# Shaping a nanobody against a bacterial sigma factor

The target is a sigma-70 family RNA polymerase sigma factor from Actinomycetota, possibly just one domain of it. The site of interest lies mostly on helices near the middle of the chain.

Target sequence: MEAMTKSRADRAAALQTWAENVDPDDLKEAKTSSLRAIAELVEHRNEVDDDLVTAVRSARDAGRSWSEIAAMLGVSKQAAQQKYGPLTTAP

Starting nanobody: QVQLVESGGGLVQAGGSLRLSCAASGFTLSRWSGHWYRQAPGKEREWVAAITSRFGSTHYADSVKGRFTISRDNAKNTVYLQMNSLKPEDTAVYYCNVFRRGGGGGYTEYWGQGTQVTVSA

Here is the predicted structure of the unmutated complex.
Amino acid sequence: MEAMTKSRADRAAALQTWAENVDPDDLKEAKTSSLRAIAELVEHRNEVDDDLVTAVRSARDAGRSWSEIAAMLGVSKQAAQQKYGPLTTAP
Amino acid sequence: QVQLVESGGGLVQAGGSLRLSCAASGFTLSRWSGHWYRQAPGKEREWVAAITSRFGSTHYADSVKGRFTISRDNAKNTVYLQMNSLKPEDTAVYYCNVFRRGGGGGYTEYWGQGTQVTVSA
Repeated sequence: MEAMTKSRADRAAALQTWAENVDPDDLKEAKTSSLRAIAELVEHRNEVDDDLVTAVRSARDAGRSWSEIAAMLGVSKQAAQQKYGPLTTAP
Repeated sequence: QVQLVESGGGLVQAGGSLRLSCAASGFTLSRWSGHWYRQAPGKEREWVAAITSRFGSTHYADSVKGRFTISRDNAKNTVYLQMNSLKPEDTAVYYCNVFRRGGGGGYTEYWGQGTQVTVSA
């Protein structure tokens, strides 16, 4: 129950983030409720993805293997490395 | 000009506390993840803590869990590291890093210059 509630709240937050960053001309085009709903959910997903990148980077920085991270992500080790590898290099 | 400036380092006795600050200028931290790293002489840089950009979830290296707290104050445009129960092993230069996904699908990050923390026995 709690996880489902957080997921819906997370989607709402992404919609707010999109609205803060949208080009005004695109906003006029997105006035229809169905298109605005899609765009808002895409922004919510992007925000979750950003926090996920940070979590993966922190796990790598803490010494966790790509196999462990991939298991949490539900993908192959190779897919996790390909997507997140460039974003996890520390200076 | 875009700048990250760490402050709050210094000399402290074991068991003491310090709060490091990482102040941003030229951009707003409200959508940026915050990170602290440290490097002791002759050792590789190690990650210490992170705070996520939207939900503010915090993550810590095992060596600092329970003693260090990362936080962000968007009104002051600053990321903090509260360091309690300091040990000589915590002696290092501490670096702030901030990170955000860019508008073109890539990413942007900035590093501070570092601040020295020295913990005496």

All structures and outcomes here come from computation, with nothing measured in an assay. Residues are numbered sequentially along each chain, not by an antibody scheme. Each trial makes swaps in the binder and is compared with the best design so far, initially the starting nanobody, which has no reliably predicted position on the target.

## 1. Thr52Lys

Is Thr52Lys bad news for binding? Yes, the prediction worsens. A small hydroxyl side chain in CDR2 becomes long and positive, but neither version docks convincingly, so contacts cannot explain the drop.

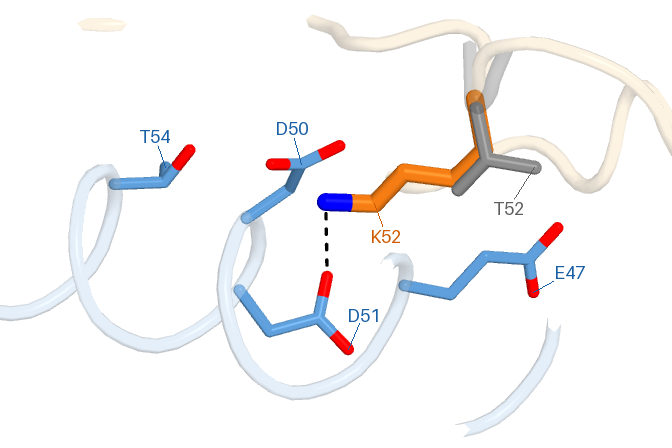
Thr52Lys near target Glu47, Asp50, Asp51 and Thr54, with the old binder overlaid on the new pose (old side chain gray, new orange, target residues blue). In every panel, a dashed line is a polar contact in that particular model; the text counts only contacts that most of the models share.

## 2. Ser33Asn, Asn97Arg and Arg101Tyr

What would you expect from Ser33Asn in CDR1 with Asn97Arg and Arg101Tyr in CDR3? Expect weaker binding, according to the prediction. The swaps enlarge position 33 and relocate a positive charge within CDR3. The binder's placement stays uncertain, and no single swap can be blamed.

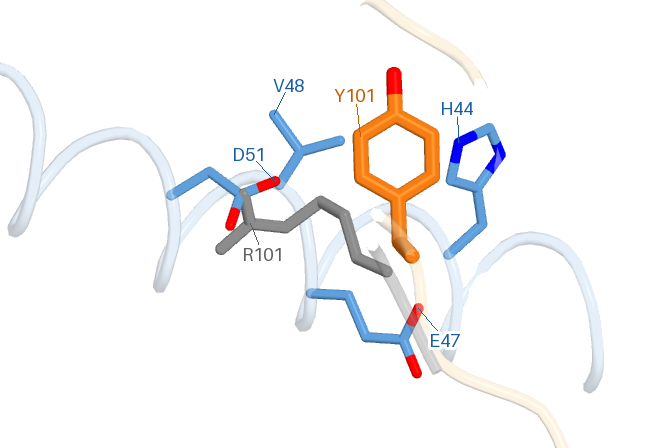
Arg101Tyr near target His44, Glu47, Val48 and Asp51, with the old binder overlaid.

## 3. Arg31Ile, Thr52Val and Ser53Gly

Should a variant with Arg31Ile, Thr52Val and Ser53Gly bind worse than the best design so far? Yes, it is predicted to. CDR1 loses a charge and CDR2 two hydroxyls, leaving fewer polar groups, but there is no trustworthy pose in which to trace their effect.

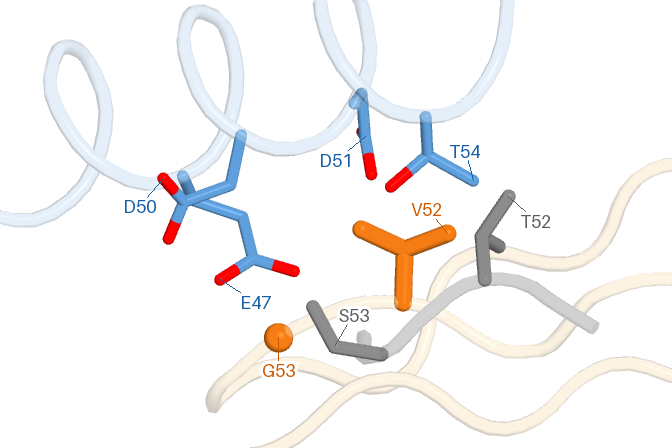
Thr52Val and Ser53Gly near target Glu47, Asp50, Asp51 and Thr54.

## 4. Arg54Asn, Asn97Trp and Arg101Tyr

How would you characterise Arg54Asn, Asn97Trp and Arg101Tyr together? Unfavourable: predicted binding suffers. CDR2 and CDR3 each give up an arginine, and CDR3 gains two aromatic side chains. With docking still unresolved, the cause is unclear.

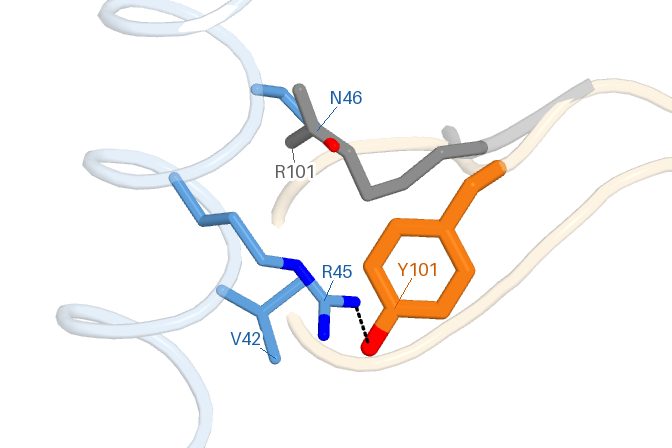
Arg101Tyr near target Val42, Arg45 and Asn46, with the old binder overlaid.

## 5. Glu109Phe

Does Glu109Phe spell trouble for the binder? Yes, modelled binding weakens. An acid in CDR3 becomes a hydrophobic ring, and there are no dependable contacts to compare.

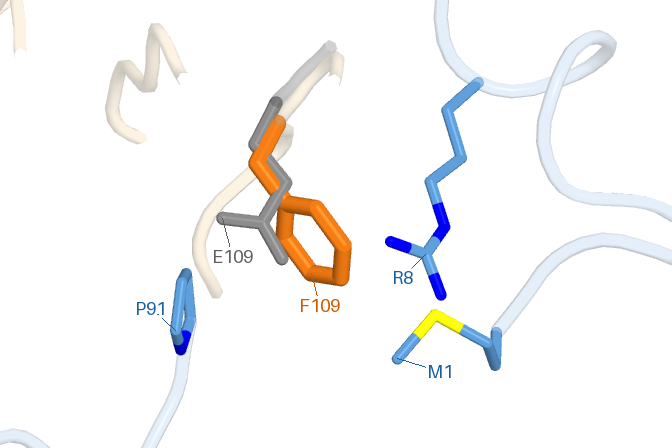
Glu109Phe near target Met1, Arg8 and Pro91, with the old binder overlaid.

## 6. Thr52Tyr, His59Phe and Phe99Tyr

What might Thr52Tyr, His59Phe and Phe99Tyr do? Binding is expected to weaken. Extra aromatic surface in CDR2 and an added hydroxyl in CDR3 leave the nanobody without a settled position.

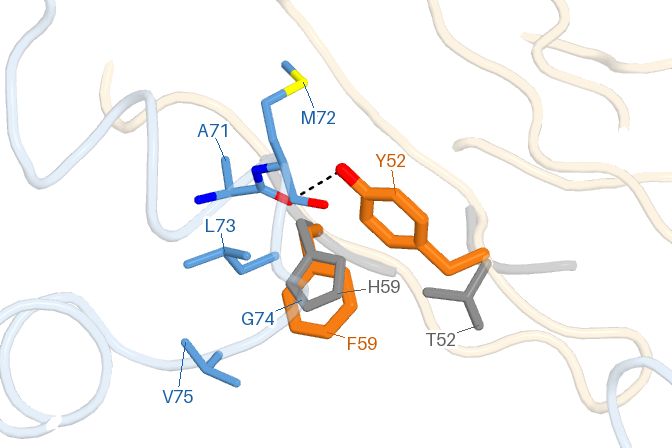
Thr52Tyr and His59Phe near target Ala71 to Val75, with the old binder overlaid.

## 7. Ser33Ala, Thr52Lys and Phe99Trp

Would Ser33Ala, Thr52Lys and Phe99Trp fall short of the best design so far? Yes, in the prediction. Trimming CDR1 and enlarging a CDR3 ring do not rescue the lysine from trial 1. Docking remains uncertain, and the starting sequence stands.

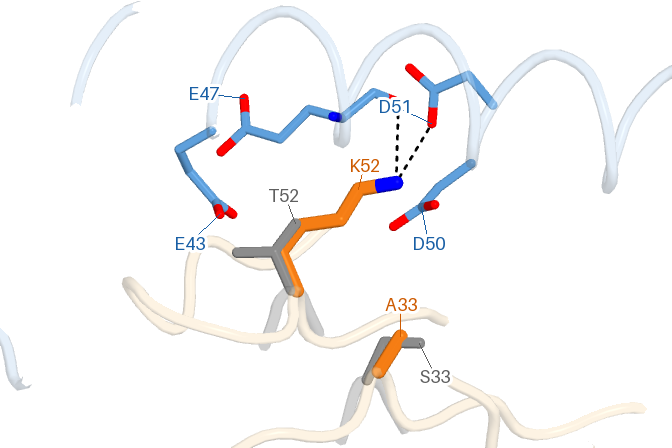
Thr52Lys and Ser33Ala near target Glu43, Glu47, Asp50 and Asp51, with the old binder overlaid.

## 8. Thr108Glu

How would you describe the effect of Thr108Glu? Highly favourable: predicted binding improves greatly, and the swap is carried forward.

The nanobody now has a credible pose, with CDR2 against target Asp51 and binder Glu109 paired with target Arg57. Yet Glu108 itself makes no steady contact with the target. It may influence the shape of CDR3, but the contacts do not explain the gain.

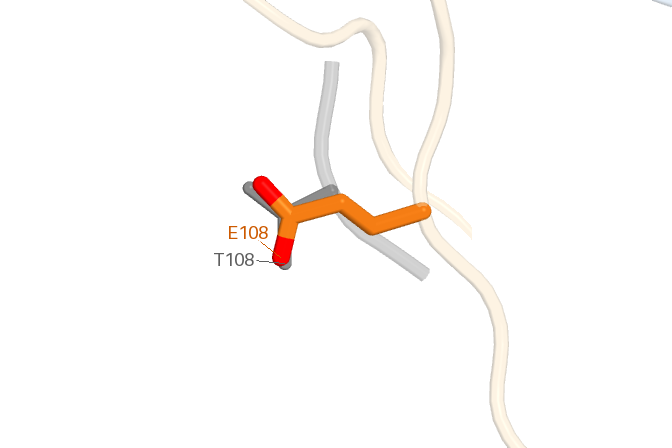
Thr108Glu, with no target residue close enough to draw.

## 9. Ser53Phe, Gly106Thr and Glu109Gly

Are Ser53Phe, Gly106Thr and Glu109Gly bad news? Yes, predicted binding falls sharply.

Binder Phe53 keeps the backbone hydrogen bond to target Asp51 but cannot make serine's side-chain bond. In CDR3, Thr106 loses a faint contact, while Gly109 gives up the salt bridge to target Arg57. Binder Tyr37 also releases that arginine, and binder Arg54 loses salt bridges to target Glu43 and Asp50.

New contacts from binder Arg101 and Tyr107 around target Asp50 do not compensate. Lost charge pairing is a plausible cause, though no swap is isolated.

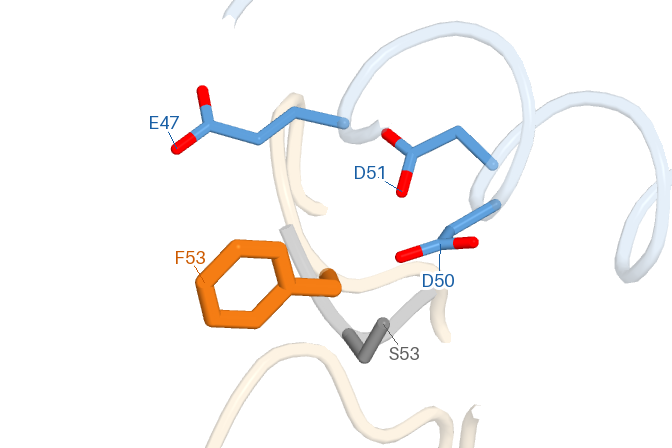
Ser53Phe near target Glu47, Asp50 and Asp51.

## 10. Thr52Asn, Phe55Gly and Tyr107Phe

What would you expect from Thr52Asn, Phe55Gly and Tyr107Phe? Weaker predicted binding.

Binder Asn52 still hydrogen-bonds to target Asp51 but no longer rests against target Thr54. Gly55 loses the ring's packing against target Glu47, Val48 and Asp51, along with a backbone bond to Asp51. Binder Ser53 lets go of that aspartate too.

In CDR3, Phe107 finds hydrophobic company among target Val53, Tyr84, Pro86 and Leu87, but loses tyrosine's hydrogen bond to the Thr89 backbone. The looser CDR2 grip may outweigh the new packing.

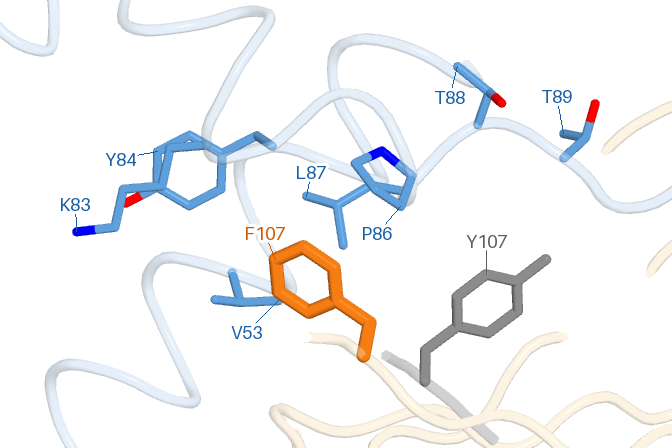
Tyr107Phe near target Val53, Tyr84, Pro86, Leu87 and Thr89.

## 11. Thr52Ser

Should the Thr52Ser variant bind worse than the best design so far? No, it is predicted to bind about the same, and is not adopted.

Serine keeps the hydrogen bond to target Asp51 and the packing against Asp51 and Thr54, so threonine's methyl appears dispensable. Binder Ser33 loses a hydrogen bond to target Thr54, while binder His59 and Phe99 gain contact with target Ala55 and Leu87, respectively.

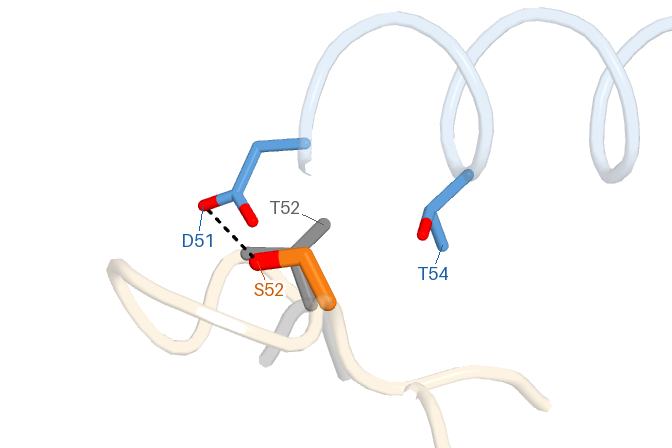
Thr52Ser beside target Asp51 and Thr54.

## 12. Leu29Ser, Thr52Ser and Ser57Ile

How would you judge Leu29Ser, Thr52Ser and Ser57Ile together? Favourable: computed binding improves, and all three join Glu108 in the best design so far.

Position 29 in CDR1 has no steady target contact before or after. In CDR2, Ser52 behaves as in trial 11, and Ile57 just grazes target Asp51. Binder Arg101 gains a hydrogen bond to the backbone of target Asn46, while binder Ser53 loses its side-chain bond to target Asp51 and binder Arg54 its salt bridge to target Glu43.

Since Thr52Ser alone was neutral, one or both of the other swaps probably matter, though the contacts cannot say which.

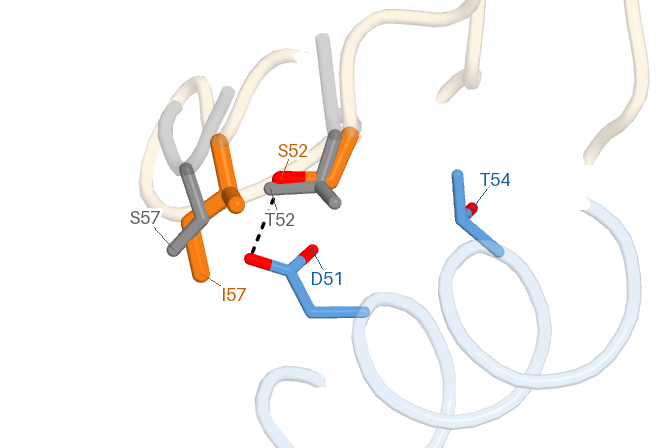
Thr52Ser and Ser57Ile near target Asp51 and Thr54.

## 13. Arg31His, Ser52Leu and Phe99Val

Would Arg31His, Ser52Leu and Phe99Val be bad news? Yes, predicted binding is far worse, and the pose becomes unreliable.

Binder Arg31 had paired with target Glu43, Ser52 had bonded to target Asp51, and Phe99 had covered target Val53 and Leu87. Histidine is mostly uncharged, leucine lacks a hydroxyl, and valine has less reach than phenylalanine. Any of these could contribute.

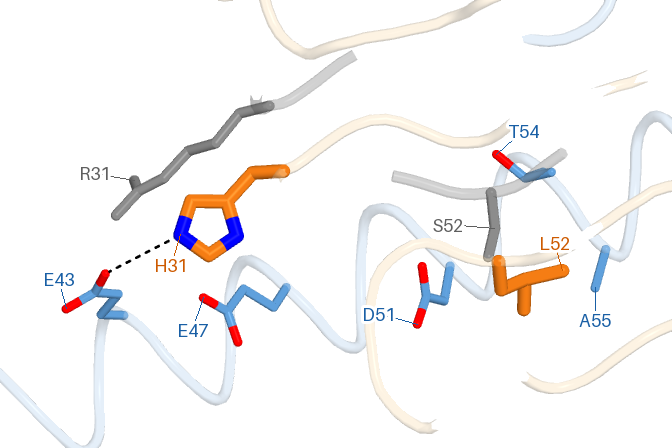
Arg31His and Ser52Leu near target Glu43, Glu47, Asp51, Thr54 and Ala55.

## 14. Arg54Lys

What would you anticipate from Arg54Lys? Roughly unchanged binding in the model, so arginine stays.

Lysine reproduces this CDR2 residue's packing and salt bridge with target Glu47, and its backbone bond to target Asp51. Either long, positive side chain seems to suit the acidic surface.

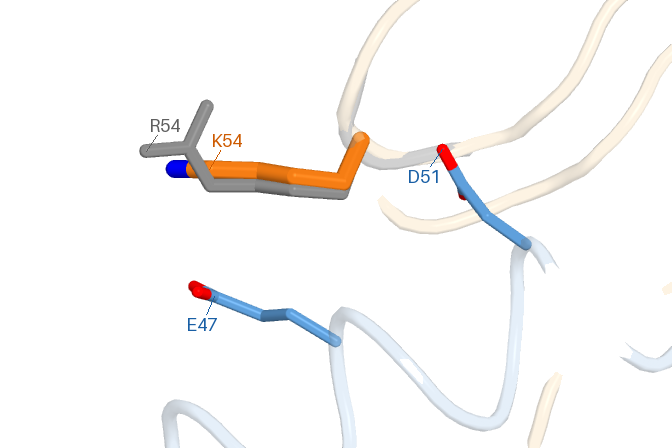
Arg54Lys beside target Glu47 and Asp51.

## 15. Arg31Asn, Phe55Arg and His59Asp

Should Arg31Asn, Phe55Arg and His59Asp bind worse than the best design so far? Yes, much worse by prediction, with no dependable pose left.

Asn31 lacks the charge that paired with target Glu43. Arg55 replaces a ring that lay against target Asp51, and Asp59 brings an acid to where histidine touched target Ala55 and Ser58. Adding an arginine near the target's acids is not enough here, although the three effects cannot be separated.

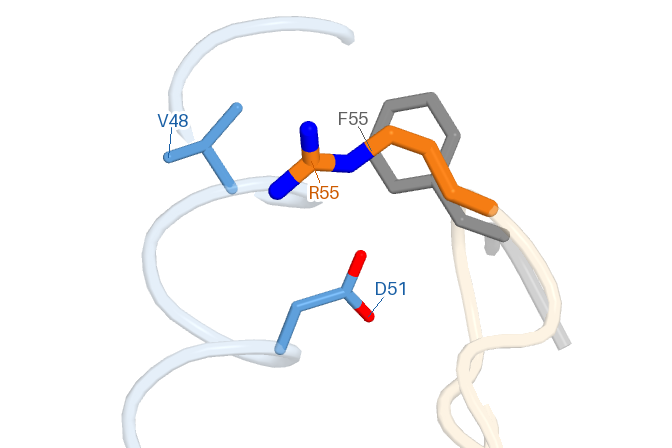
Phe55Arg near target Val48 and Asp51.

## 16. Ser52Asn

How would you characterise Ser52Asn? Very unfavourable: predicted binding drops steeply, and the binder loses its defined position.

Serine had fitted against target Asp51 and Thr54 while bonding to the aspartate. Asparagine managed that bond in trial 10, but that design also fared worse. Its larger amide probably fits this spot less well than a compact hydroxyl.

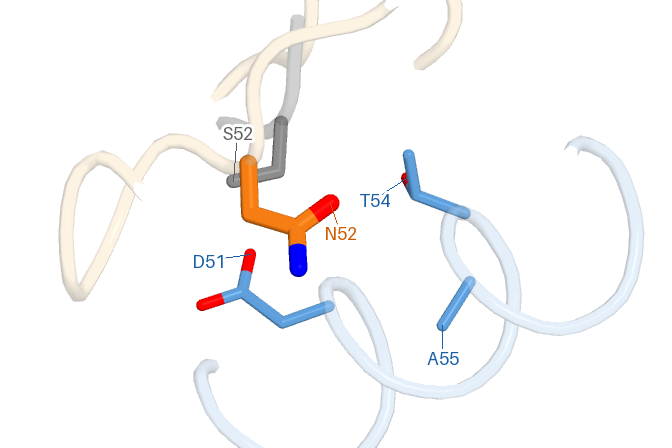
Ser52Asn near target Asp51, Thr54 and Ala55.

## 17. Arg31Lys

Is Arg31Lys bad news for binding? No, the prediction is neither better nor worse, and arginine is retained.

The CDR1 lysine preserves the salt bridge to target Glu43 and also reaches Glu47. Positive charge seems to serve in either form, and the extra pairing brings no evident gain.

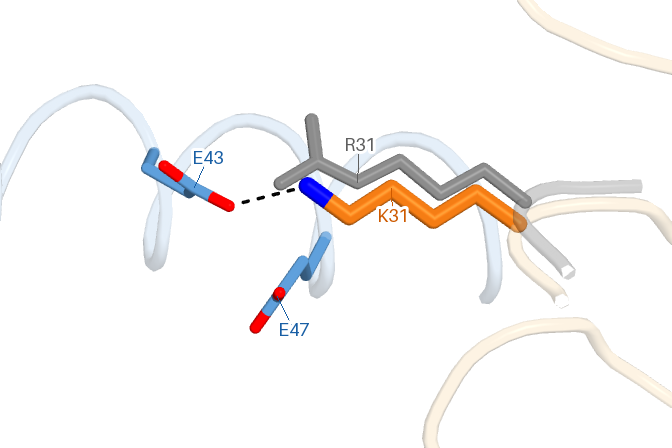
Arg31Lys beside target Glu43 and Glu47.

## 18. Phe55Ile

What would you expect from Phe55Ile? Much weaker predicted binding.

Phenylalanine packed against target Asp51 and bonded to it through the backbone, whereas isoleucine only brushes it. CDR3 loosens as well: binder Phe99 leaves target Val53, and binder Arg101 loses its bond to the target Asn46 backbone. Hydrophobicity alone seems insufficient, and the flat ring may help seat the whole binder.

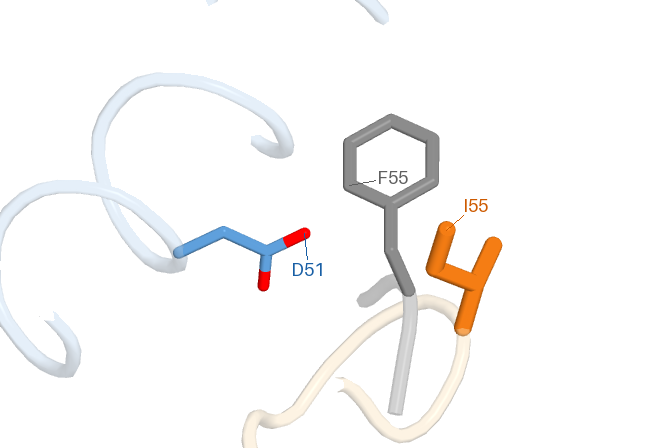
Phe55Ile near target Asp51, with the old binder overlaid.

## 19. Ser52Val

Should Ser52Val bind worse than the best design so far? Yes, far worse in the prediction, with no convincing pose.

Valine is about the size of threonine, which was tolerated in an earlier design, but it has no hydroxyl to offer target Asp51. That points to the missing hydrogen bond as the likely cause.

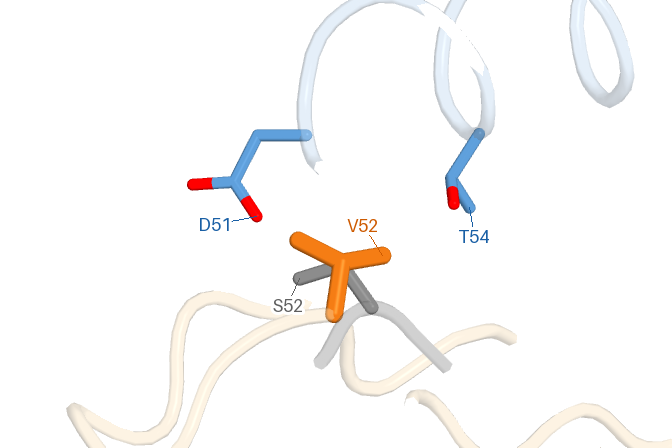
Ser52Val near target Asp51 and Thr54.

## What this target wants from a binder

The overall best comes from trial 12 and carries Leu29Ser, Thr52Ser, Ser57Ile and Thr108Glu. It is predicted to bind far better than the start, with moderate confidence in its interface.

Final sequence: QVQLVESGGGLVQAGGSLRLSCAASGFTSSRWSGHWYRQAPGKEREWVAAISSRFGITHYADSVKGRFTISRDNAKNTVYLQMNSLKPEDTAVYYCNVFRRGGGGGYEEYWGQGTQVTVSA

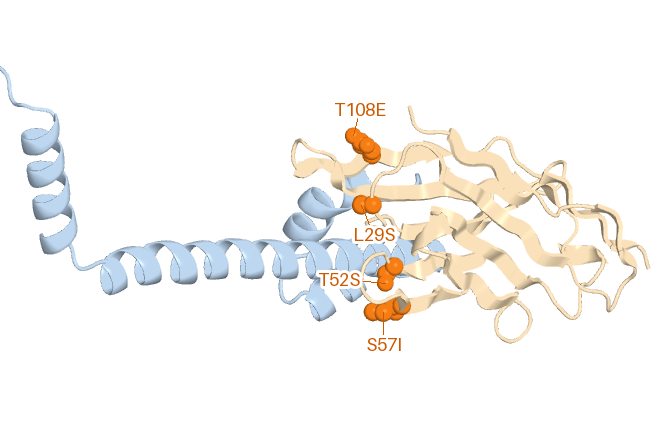
The final complex, with the target pale blue, the binder pale orange and side chains that differ from the start as orange spheres.

The predictions favor a close CDR2 fit around target Asp51: a small hydroxyl side chain at binder position 52, backbone hydrogen bonds from positions 53 to 55, and phenylalanine at 55. They also favor arginine or lysine at binder positions 31 and 54, facing target Glu43 and Glu47. Glu108 is worth keeping, although its predicted benefit appears indirect.

Other modelled contacts are less directly tested. Binder Arg101 and Tyr107 engage target Asp50, while Phe99 and Tyr107 cover the hydrophobic target Val53 and Leu87. Target Arg57 is met by binder Glu109, Asn97, His35 and framework Tyr37. Binder His59 and framework Trp47 pack farther along the helix, around target Ser58.

The predictions argue against larger or hydroxyl-free side chains at binder position 52, against replacing Phe55, and against removing the acid at 109. Stripping positive charge from positions 31 or 54 also looks risky, though that was only tried alongside other swaps.